# Side-chain replacements in a nanobody against bacterial cytidine deaminase

Target, a bacterial cytidine deaminase: MNSPPRPDLDQLLAAARSVRRPLTLPRDCFAGKVGAALVTAEGDLFTGVNLDLACGIGFCAEHSAVAEMLKTHQTRVVAVAAVGRRGVLPPCGRCRELLIQIDPANANAEVLVAPGQTVPLGELLPRHWYPSEADAEA

Starting nanobody, numbered sequentially along the chain: EVQLQASGGGLVQPGGSLRLSCAASGIKLSDYLVSWYRQAPGKQREVVATINPLGGTAYQDSVEGRFTISRDMAKNTVYLQMNSLKPEDTAVYFCNALNLRNASENYWGQGTQVTVSS

The two are predicted to dock like this:
């Protein structure tokens, strides 16, 4: 049996762009300046937008996409992309940590860092502080 | 049983206009991310314009201001209005419908040729 068809990287980028719709909130706060999309090992697609409020309240677009994915109990991501005002936006360090901590296999996730260019997540977080299961055994 | 029919291509002079149509059967296009892609010989496929289920649109920088994506829910059809056409817009254009909640629903139409030449 063939695996379900999965979107190509340009389709993943298109999905991220499609949800990027800046929304002005009261007191010069914003949502949706960044859109993100991810594809799971099961072939499902999830999207998210960022939130930027006062007092440090908010989250990255990748956080909300991961939250949608986790509602289905999926943890394995095969590709992820985010887009901001100037185009492709590589994940911040917090989002890199988020992805690796929910499933160690996500070190192999393809992260879009420029149009048509991906890097495995493990290369973007090579010496992460959170110990693996093997490191934690005594 | 799901079919997307892309049409409206042709030969046009620089500065001219064309309207591409993507008509669907077997799915309701308003539930999908609908995109126009194009591919010129020897080049990678690129997304040109998208419209999401909420009606939000996005465009490639090189076509913004010249191309407009729209949909007609009654006709289950998505359009690409292409104005101020340039030779670099010459390509085969494809429509795609992608379910943002189920990537296995990923449907492609056959291409329609657009040629911008004197």
């Amino acid at each position: 049996m063939n695996s379900p068809p999965r979107p190509d990287l340009d389709q993943l980028l298109a999905a991220a762009r499609s949800v990027r719709r800046p929304l002005t909130l009261p007191r010069d706060c914003f949502a949706g300046k960044v859109g993100a999309a991810l594809v799971t090992a099961e072939g499902d697609l999830f999207t998210g937008v960022n939130l930027d409020l006062a007092c440090g309240i908010g989250f990255c677009a990748e956080h909300s996409a991961v939250a949608e994915m986790l509602k289905t109990h999926q943890t394995r991501v095969v590709a992820v992309a985010a887009v901001g005002r100037r185009g492709v936006l590589p994940p911040c360090g917090r989002c890199r940590e988020l992805l690796i901590q929910i499933d160690p296999a996500n070190a192999n996730a393809e992260v879009l860092v420029a149009p048509g260019q991906t890097v495995p997540l493990g290369e973007l977080l090579p010496r992460h502080w959170y110990p693996s299961e093997a490191d934690a055994e005594a | 049983e799901v079919q997307l029919q892309a049409s409206g291509g042709g030969l046009v002079q620089p500065g001219g206009s064309l309207r591409l149509s993507c008509a669907a059967s077997g799915i309701k296009l308003s539930d999908y991310l609908v995109s126009w892609y194009r591919q010129a010989p020897g080049k990678q496929r690129e997304v040109v314009a998208t419209i999401n289920p909420l009606g939000g649109t996005a465009y490639q920088d090189s076509v913004e201001g010249r191309f407009t994506i729209s949909r007609d829910m009654a006709k289950n059809t998505v359009y690409l209005q292409m104005n101020s056409l340039k030779p670099e817009d010459t390509a085969v254009y494809f429509c795609n419908a992608l379910n943002l909640r189920n990537a296995s629903e990923n449907y492609w139409g056959q291409g329609t040729q657009v040629t911008v030449s004197s």

All structures and binding effects described here are computed predictions, not experimental measurements.

## S104V

S104V, in the binder's CDR3, is predicted to be tolerated. Ser104 rests against Pro5 in a target loop, and valine does the same, so trading the hydroxyl for a small hydrophobic branch adds no new partner. The starting design remains the current lead.

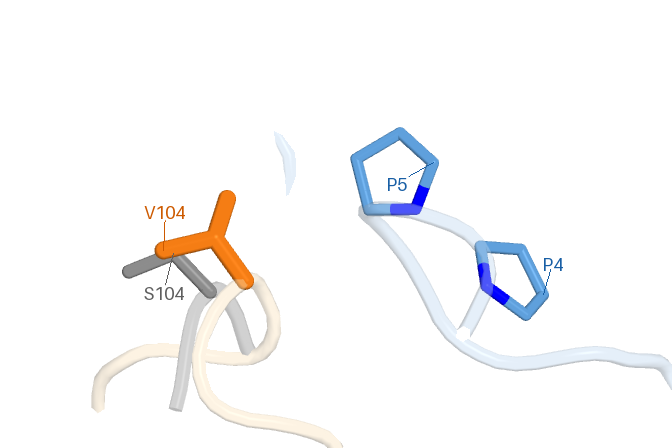
S104V is shown beside target Pro4 and Pro5, with the old side chain gray, the new one orange and target residues blue. Here and below, any dashes link polar atoms that lie close in one sampled model; the text counts only contacts that most of the models share.

## N96P

N96P is predicted to impair binding. Asn96 in CDR3 hydrogen-bonds to Gln11 on the target helix, whereas proline has no polar side chain and only grazes it. Binder Arg45 also loses its salt bridges to target Asp8 and Asp10. New contacts from binder Val47 and Asn52 apparently do not compensate, and the mutant is dropped.

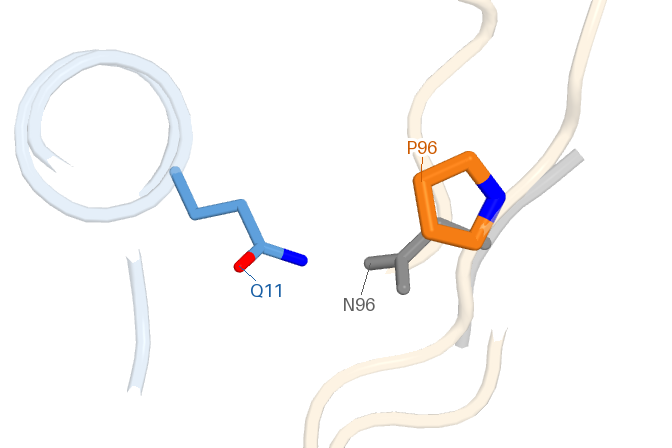
N96P is shown with target Gln11.

## L33A + S35T + T50S

L33A + S35T + T50S is predicted to be severely damaging, and no reliable complex emerges. In the current lead, Leu33 of CDR1 covers target Ala14, Ala15 and Ser18, while Thr50 of CDR2 meets Ala14 and Ser35 of CDR1 skims it. Shortening Leu33 and Thr50 may leave this flat helical patch uncovered, although the replacements cannot be judged separately.

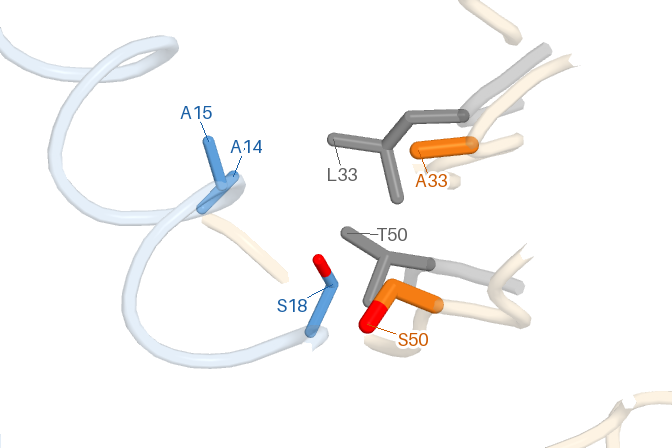
L33A and T50S are shown with target Ala14, Ala15 and Ser18.

## N96D

With N96D, the nanobody is predicted to bind much more weakly, and its placement becomes uncertain. Aspartate keeps the shape of asparagine but replaces a hydrogen-bond donor with a negative charge. Since proline also fares poorly, the likely requirement is a neutral amide able to pair with target Gln11. Asn96 stays.

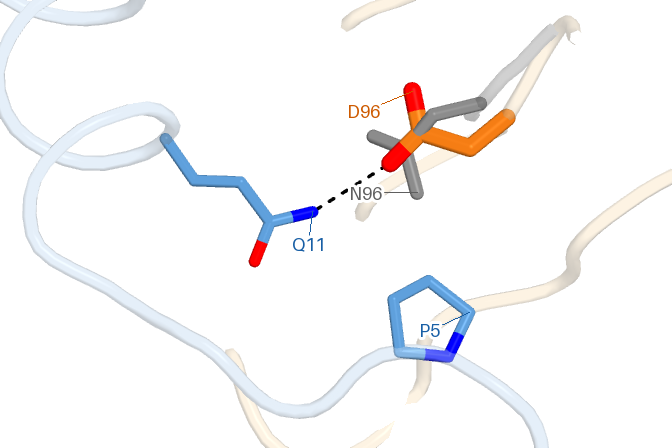
N96D is shown with target Pro5 and Gln11.

## A58F + L98S + A103H

A58F + L98S + A103H is predicted to diminish binding sharply, leaving no dependable model of the complex. Originally, Ala58 of CDR2 lies against target Arg17. In CDR3, Ala103 meets target Pro7, and Leu98 brushes Pro7, Gln11 and Leu45. Rings might crowd the two alanine sites, and serine removes hydrophobic surface, but the cause is unresolved. None is kept.

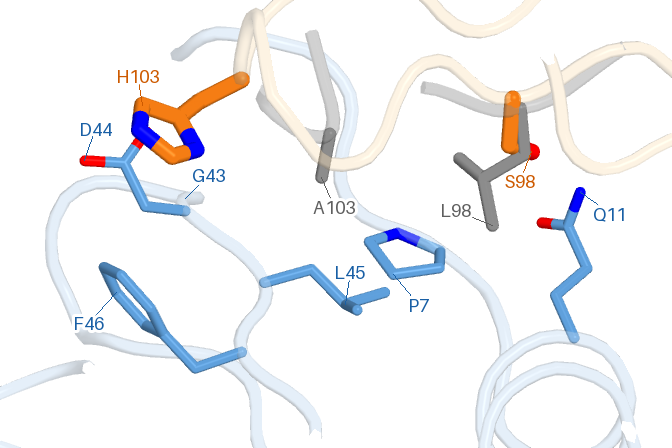
A103H and L98S are overlaid on the earlier design's pose, near target Pro7, Gln11 and Gly43 to Phe46.

## L98D + L100I + N102K

The CDR3 mutant L98D + L100I + N102K is predicted to impair binding greatly and cannot be positioned with confidence. In the current lead, Leu100 contacts target Ala15 and Leu45, and Asn102 has no consistent partner. Aspartate at 98 would bring a charge near the nonpolar target residues Pro7 and Leu45, a plausible but unproven cause. The starting design stands.

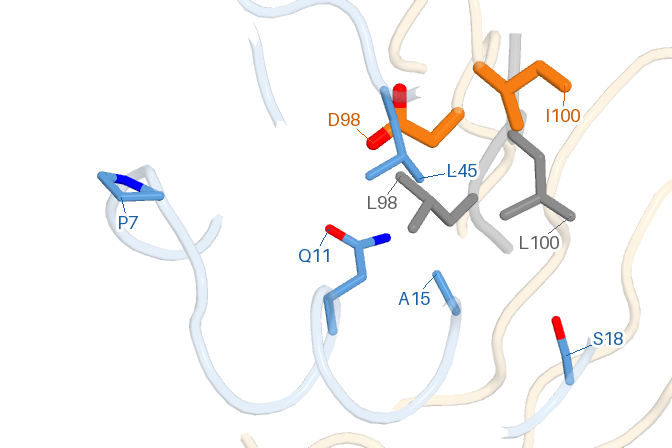
L100I and L98D are shown with target Pro7, Gln11, Ala15, Ser18 and Leu45.

## K28T + A58Q + S104F

K28T + A58Q + S104F is predicted to improve binding. Gln58 retains alanine's contact with target Arg17 and adds hydrogen bonds to the backbone of Arg17 and Arg20. Phe104 reaches across target Pro5 to Gly43, and aromatic rings generally sit well against proline. Position 28 in CDR1 makes no lasting contact as either residue. The gain cannot be divided among the three, and this mutant becomes the current lead.

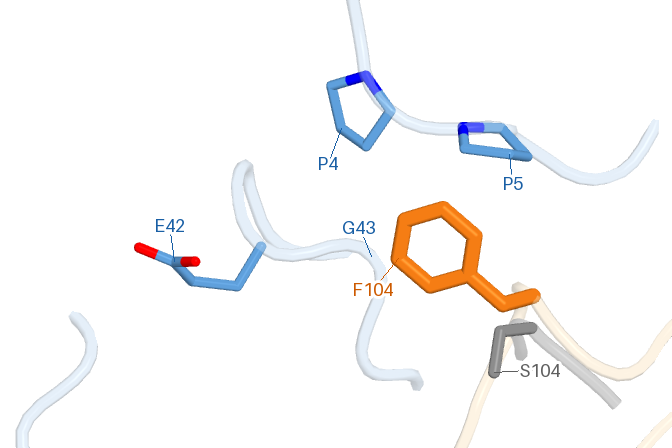
S104F is shown with target Pro4, Pro5, Glu42 and Gly43.

## A103F + F104G + N106R

A103F + F104G + N106R is predicted to be highly damaging, with no trustworthy binding geometry. All three CDR3 sites engage the target in the current lead: Ala103 touches Pro7 and forms a backbone hydrogen bond with Gly43, Phe104 covers Pro5 and Gly43, and Asn106 hydrogen-bonds to Gln11. Crowding at 103, removal of the ring at 104 or loss of the amide at 106 could each contribute. The mutant is discarded.

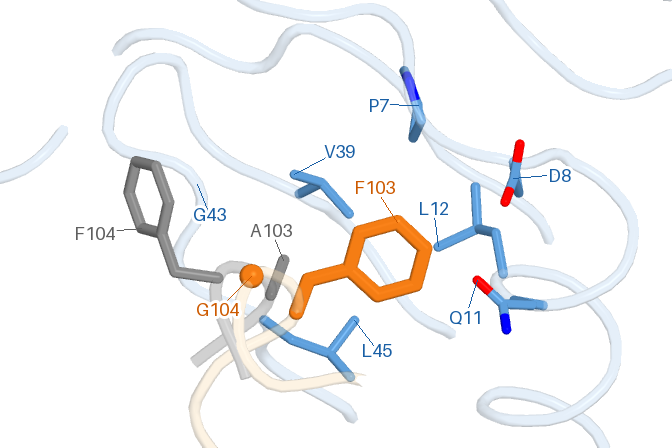
A103F and F104G are shown with target residues including Pro7, Val39, Gly43 and Leu45.

## L54E + Q58A + A103V

L54E + Q58A + A103V is predicted to boost binding. Val103 keeps the backbone bond to target Gly43 and extends its side-chain contacts from Pro7 to Arg6, Val39 and Gly43, seemingly filling space between the target's loop and strands. Restoring Ala58 gives up glutamine's hydrogen bonds, while position 54 in CDR2 stays clear of the target.

Elsewhere, binder Asn52 engages target Ser18 more fully and Thr50 gains contact with Ala14, though the binder's Leu33 loses Ser18 and its Tyr37 and Arg45 lose Asp10. Valine is a plausible source of the gain, but is not tested alone. All three replacements enter the current lead.

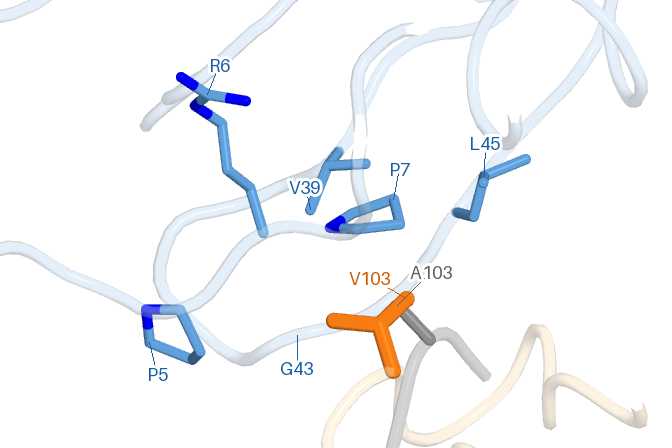
A103V is shown with target Pro5, Arg6, Pro7, Val39, Gly43 and Leu45.

## Y59F

Y59F is predicted to leave binding essentially unchanged. This CDR2 residue hydrogen-bonds to target Arg17 through its backbone, so the bond survives removal of the side-chain hydroxyl. The current lead keeps Tyr59.

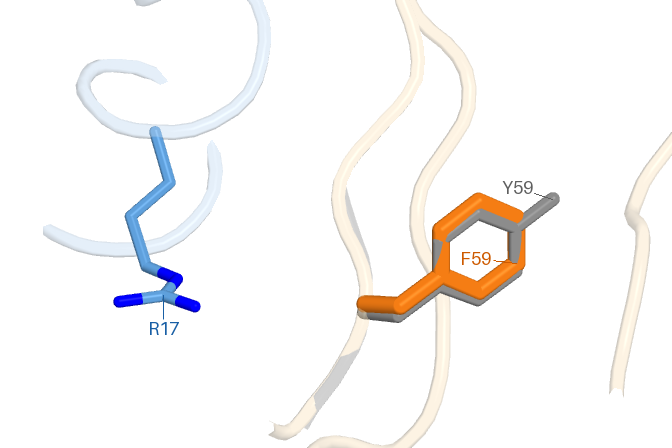
Y59F is shown with target Arg17.

## S35Q

The S35Q mutant is predicted to bind far more weakly. Ser35 only skims target Ala14, and the longer glutamine makes merely glancing contacts with Asp10, Gln11 and Ala14. Binder Tyr59 and Asn106 lose their hydrogen bonds to the helix, and Leu98 leaves target Pro7, despite added contacts from Ala58 and Phe104. This pattern suggests that the extra bulk shifts the whole nanobody. Ser35 is retained.

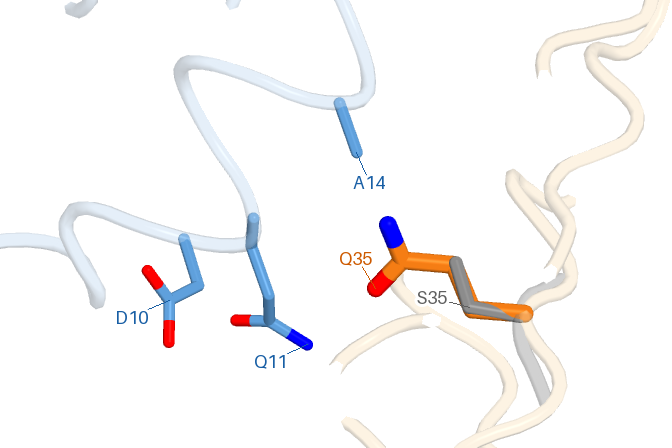
S35Q is shown with target Asp10, Gln11 and Ala14.

## N52K + Y59R + V103L

N52K + Y59R + V103L is predicted to diminish binding drastically, and the bound arrangement is unresolved. In the current lead, Asn52 of CDR2 hydrogen-bonds to both the backbone and side chain of target Ser18, which a long lysine is unlikely to reproduce. Leucine may overfill the Val103 site, and Arg59 would add positive charge near target Arg17. These explanations remain inseparable, and the mutant is set aside.

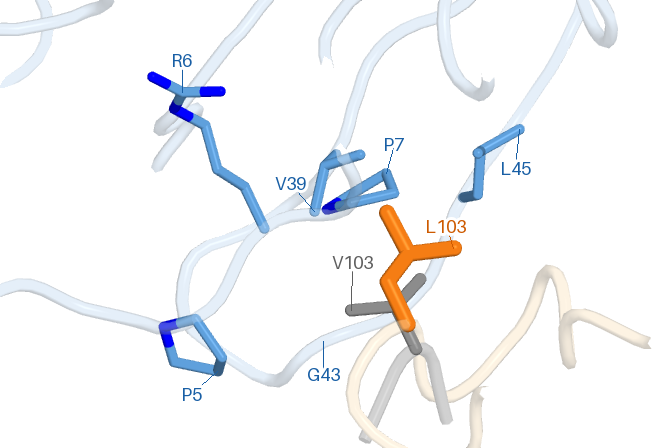
V103L is overlaid on the earlier design's pose, near target Pro5 to Pro7, Val39, Gly43 and Leu45.

## S35L + N102T + N106Q

S35L + N102T + N106Q is predicted to be strongly damaging. The local contacts look reasonable: Leu35 presses against target Ala14, Gln106 preserves the hydrogen bond to Gln11, and Thr102 grazes Gly43 and Asp44. However, binder Thr50 and Leu98 lose their contacts with Ala14 and Pro7, and Asn52 loses its bond to the Ser18 side chain. As with S35Q, bulk at 35 may displace other contacts. The current lead is unchanged.

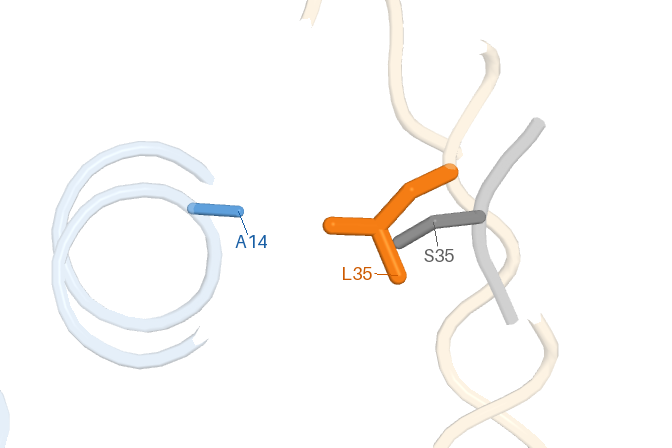
S35L is shown with target Ala14.

## L98P

L98P is predicted to impair binding substantially. Leu98 now spans target Pro7 and Gln11, whereas proline reaches only Gln11. Binder Val103 also loses Pro7, although Phe104 moves against Arg6 and Pro7 and Tyr37 gains a hydrogen bond to Asp8. Proline's shorter reach and constrained backbone probably reshape CDR3, so Leu98 stays.

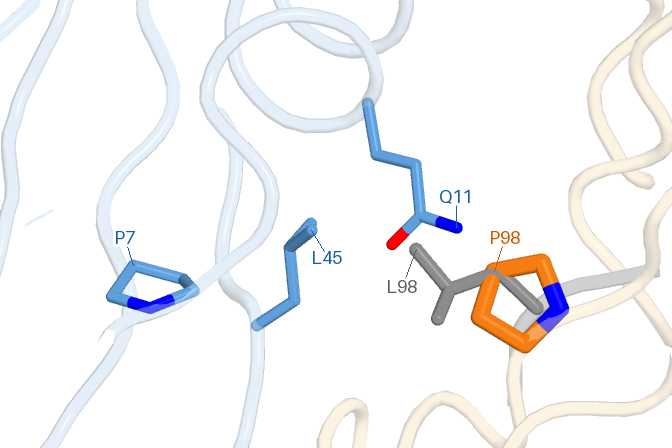
L98P is shown with target Pro7, Gln11 and Leu45.

## G56S + Y59F + L98I

G56S + Y59F + L98I is predicted to be tolerated, with no clear gain. Ser56 in CDR2 adds a hydrogen bond to target Arg21, while Phe59 loses the backbone bond to Arg17. Ile98 gives up Gln11 but holds Pro7, consistent with a need for a sizeable aliphatic side chain. Binder Arg45 recovers Asp10 as Thr50 loses Ala14. These changes may offset one another, and none is adopted.

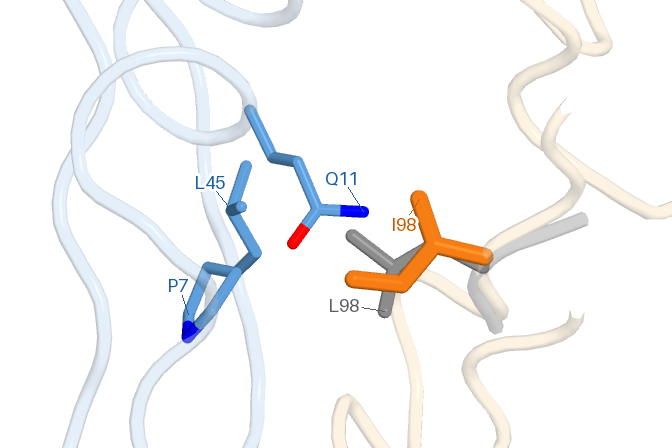
L98I is shown with target Pro7, Gln11 and Leu45.

## T57I

T57I is predicted to be advantageous. Thr57 in CDR2 makes only marginal contact with target Arg17 and Ser18, and isoleucine just brushes Ser18. Farther away, binder Arg45 regains its salt bridge to target Asp10, while Leu98 loses Gln11. The direct contacts do not explain the improvement, which may be indirect. Ile57 joins the current lead.

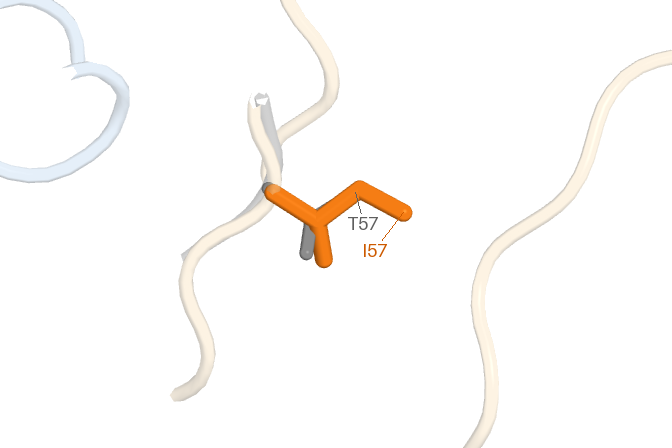
T57I is shown with no target residue near enough to be drawn.

## G56Y + A58S + L100I

G56Y + A58S + L100I is predicted to diminish binding. Tyr56 gains contact with target Arg21, Ser58 stays against Arg17, and Ile100 preserves leucine's side-chain contact and backbone hydrogen bond with target Leu45. Binder Phe104 and Trp108 add contacts too, but Asn52 loses its entire grip on target Ser18. The bulky tyrosine may disturb CDR2, although it is not tested alone. The mutant is not kept.

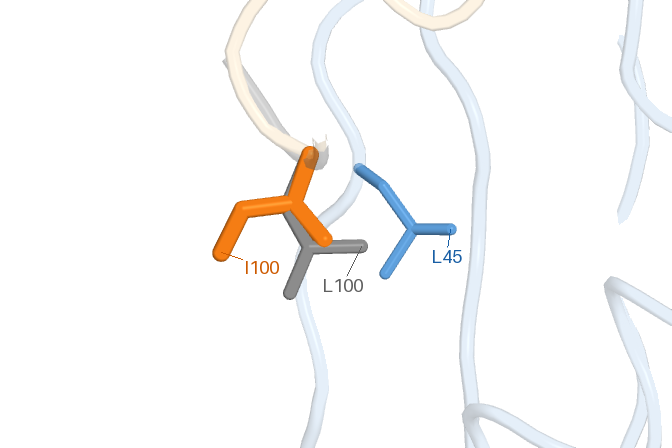
L100I is shown with target Leu45.

## S35R + N52G + V103E

S35R + N52G + V103E is predicted to bind much more weakly, with no credible complex. Arginine brings bulk where Ser35 skims target Ala14, and glycine removes the amide that holds Ser18. Glutamate puts a charge where Val103 meets target Arg6, Pro7, Gly43 and Leu45, a largely nonpolar site. Any of these could be responsible, and the current lead stands.

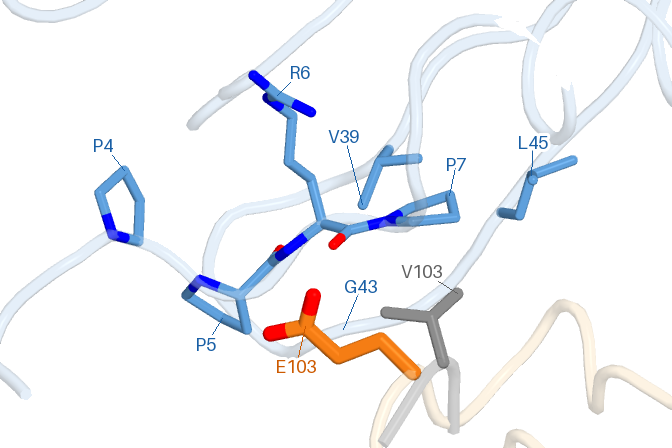
V103E is overlaid on the earlier design's pose, near target Pro4 to Pro7, Val39, Gly43 and Leu45.

## The final design and the target's preferences

The best design overall carries K28T + L54E + T57I + A103V + S104F. It has a confidently modelled interface and is predicted to bind much more tightly than the starting nanobody.

Final sequence: EVQLQASGGGLVQPGGSLRLSCAASGITLSDYLVSWYRQAPGKQREVVATINPEGGIAYQDSVEGRFTISRDMAKNTVYLQMNSLKPEDTAVYFCNALNLRNVFENYWGQGTQVTVSS

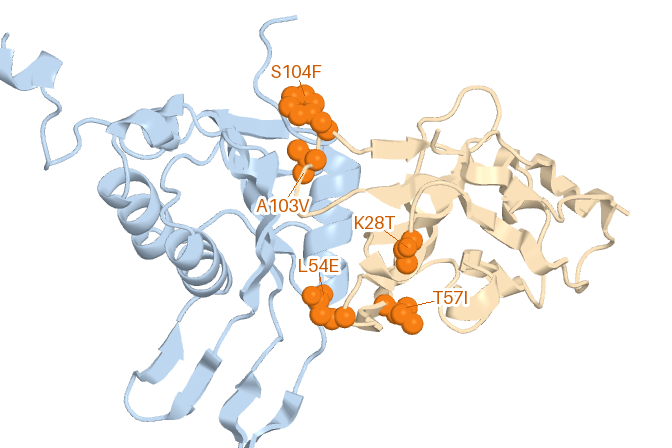
The final complex is shown with the target pale blue, the binder pale orange and side chains that differ from the start as orange spheres.

Along the target helix, the predictions favor short amides and compact side chains. Binder Asn96 and Asn106 hydrogen-bond to Gln11, and Asn52 to Ser18. The binder's Leu33 and Val47 cover Ala15 and Ala14, and its Ala58 and Tyr59 backbone meet Arg17. Framework Arg45 supplies positive charge for target Asp8 and Asp10. Isoleucine is favored at binder position 57, for reasons the contacts leave open.

Against the target's loop and strands, the predictions favor hydrophobic CDR3 residues: leucine or isoleucine at 98 for Pro7, compact valine at 103 between Pro7 and Gly43, and phenylalanine at 104 for Pro5. Backbone hydrogen bonds from binder Leu100 and Val103 secure target Leu45 and Gly43. Binder Arg101 adds a salt bridge to Asp44, a hydrogen bond to the Leu45 backbone and contact with Phe46.

The clearest things to avoid, each predicted to be damaging alone, are proline or aspartate at binder position 96, proline at 98 and glutamine at 35. Evidence from combined replacements is less certain, but it also argues against other enlargements of Ser35, polar residues at 98, anything larger than valine at 103, and replacing Asn52 or Asn106.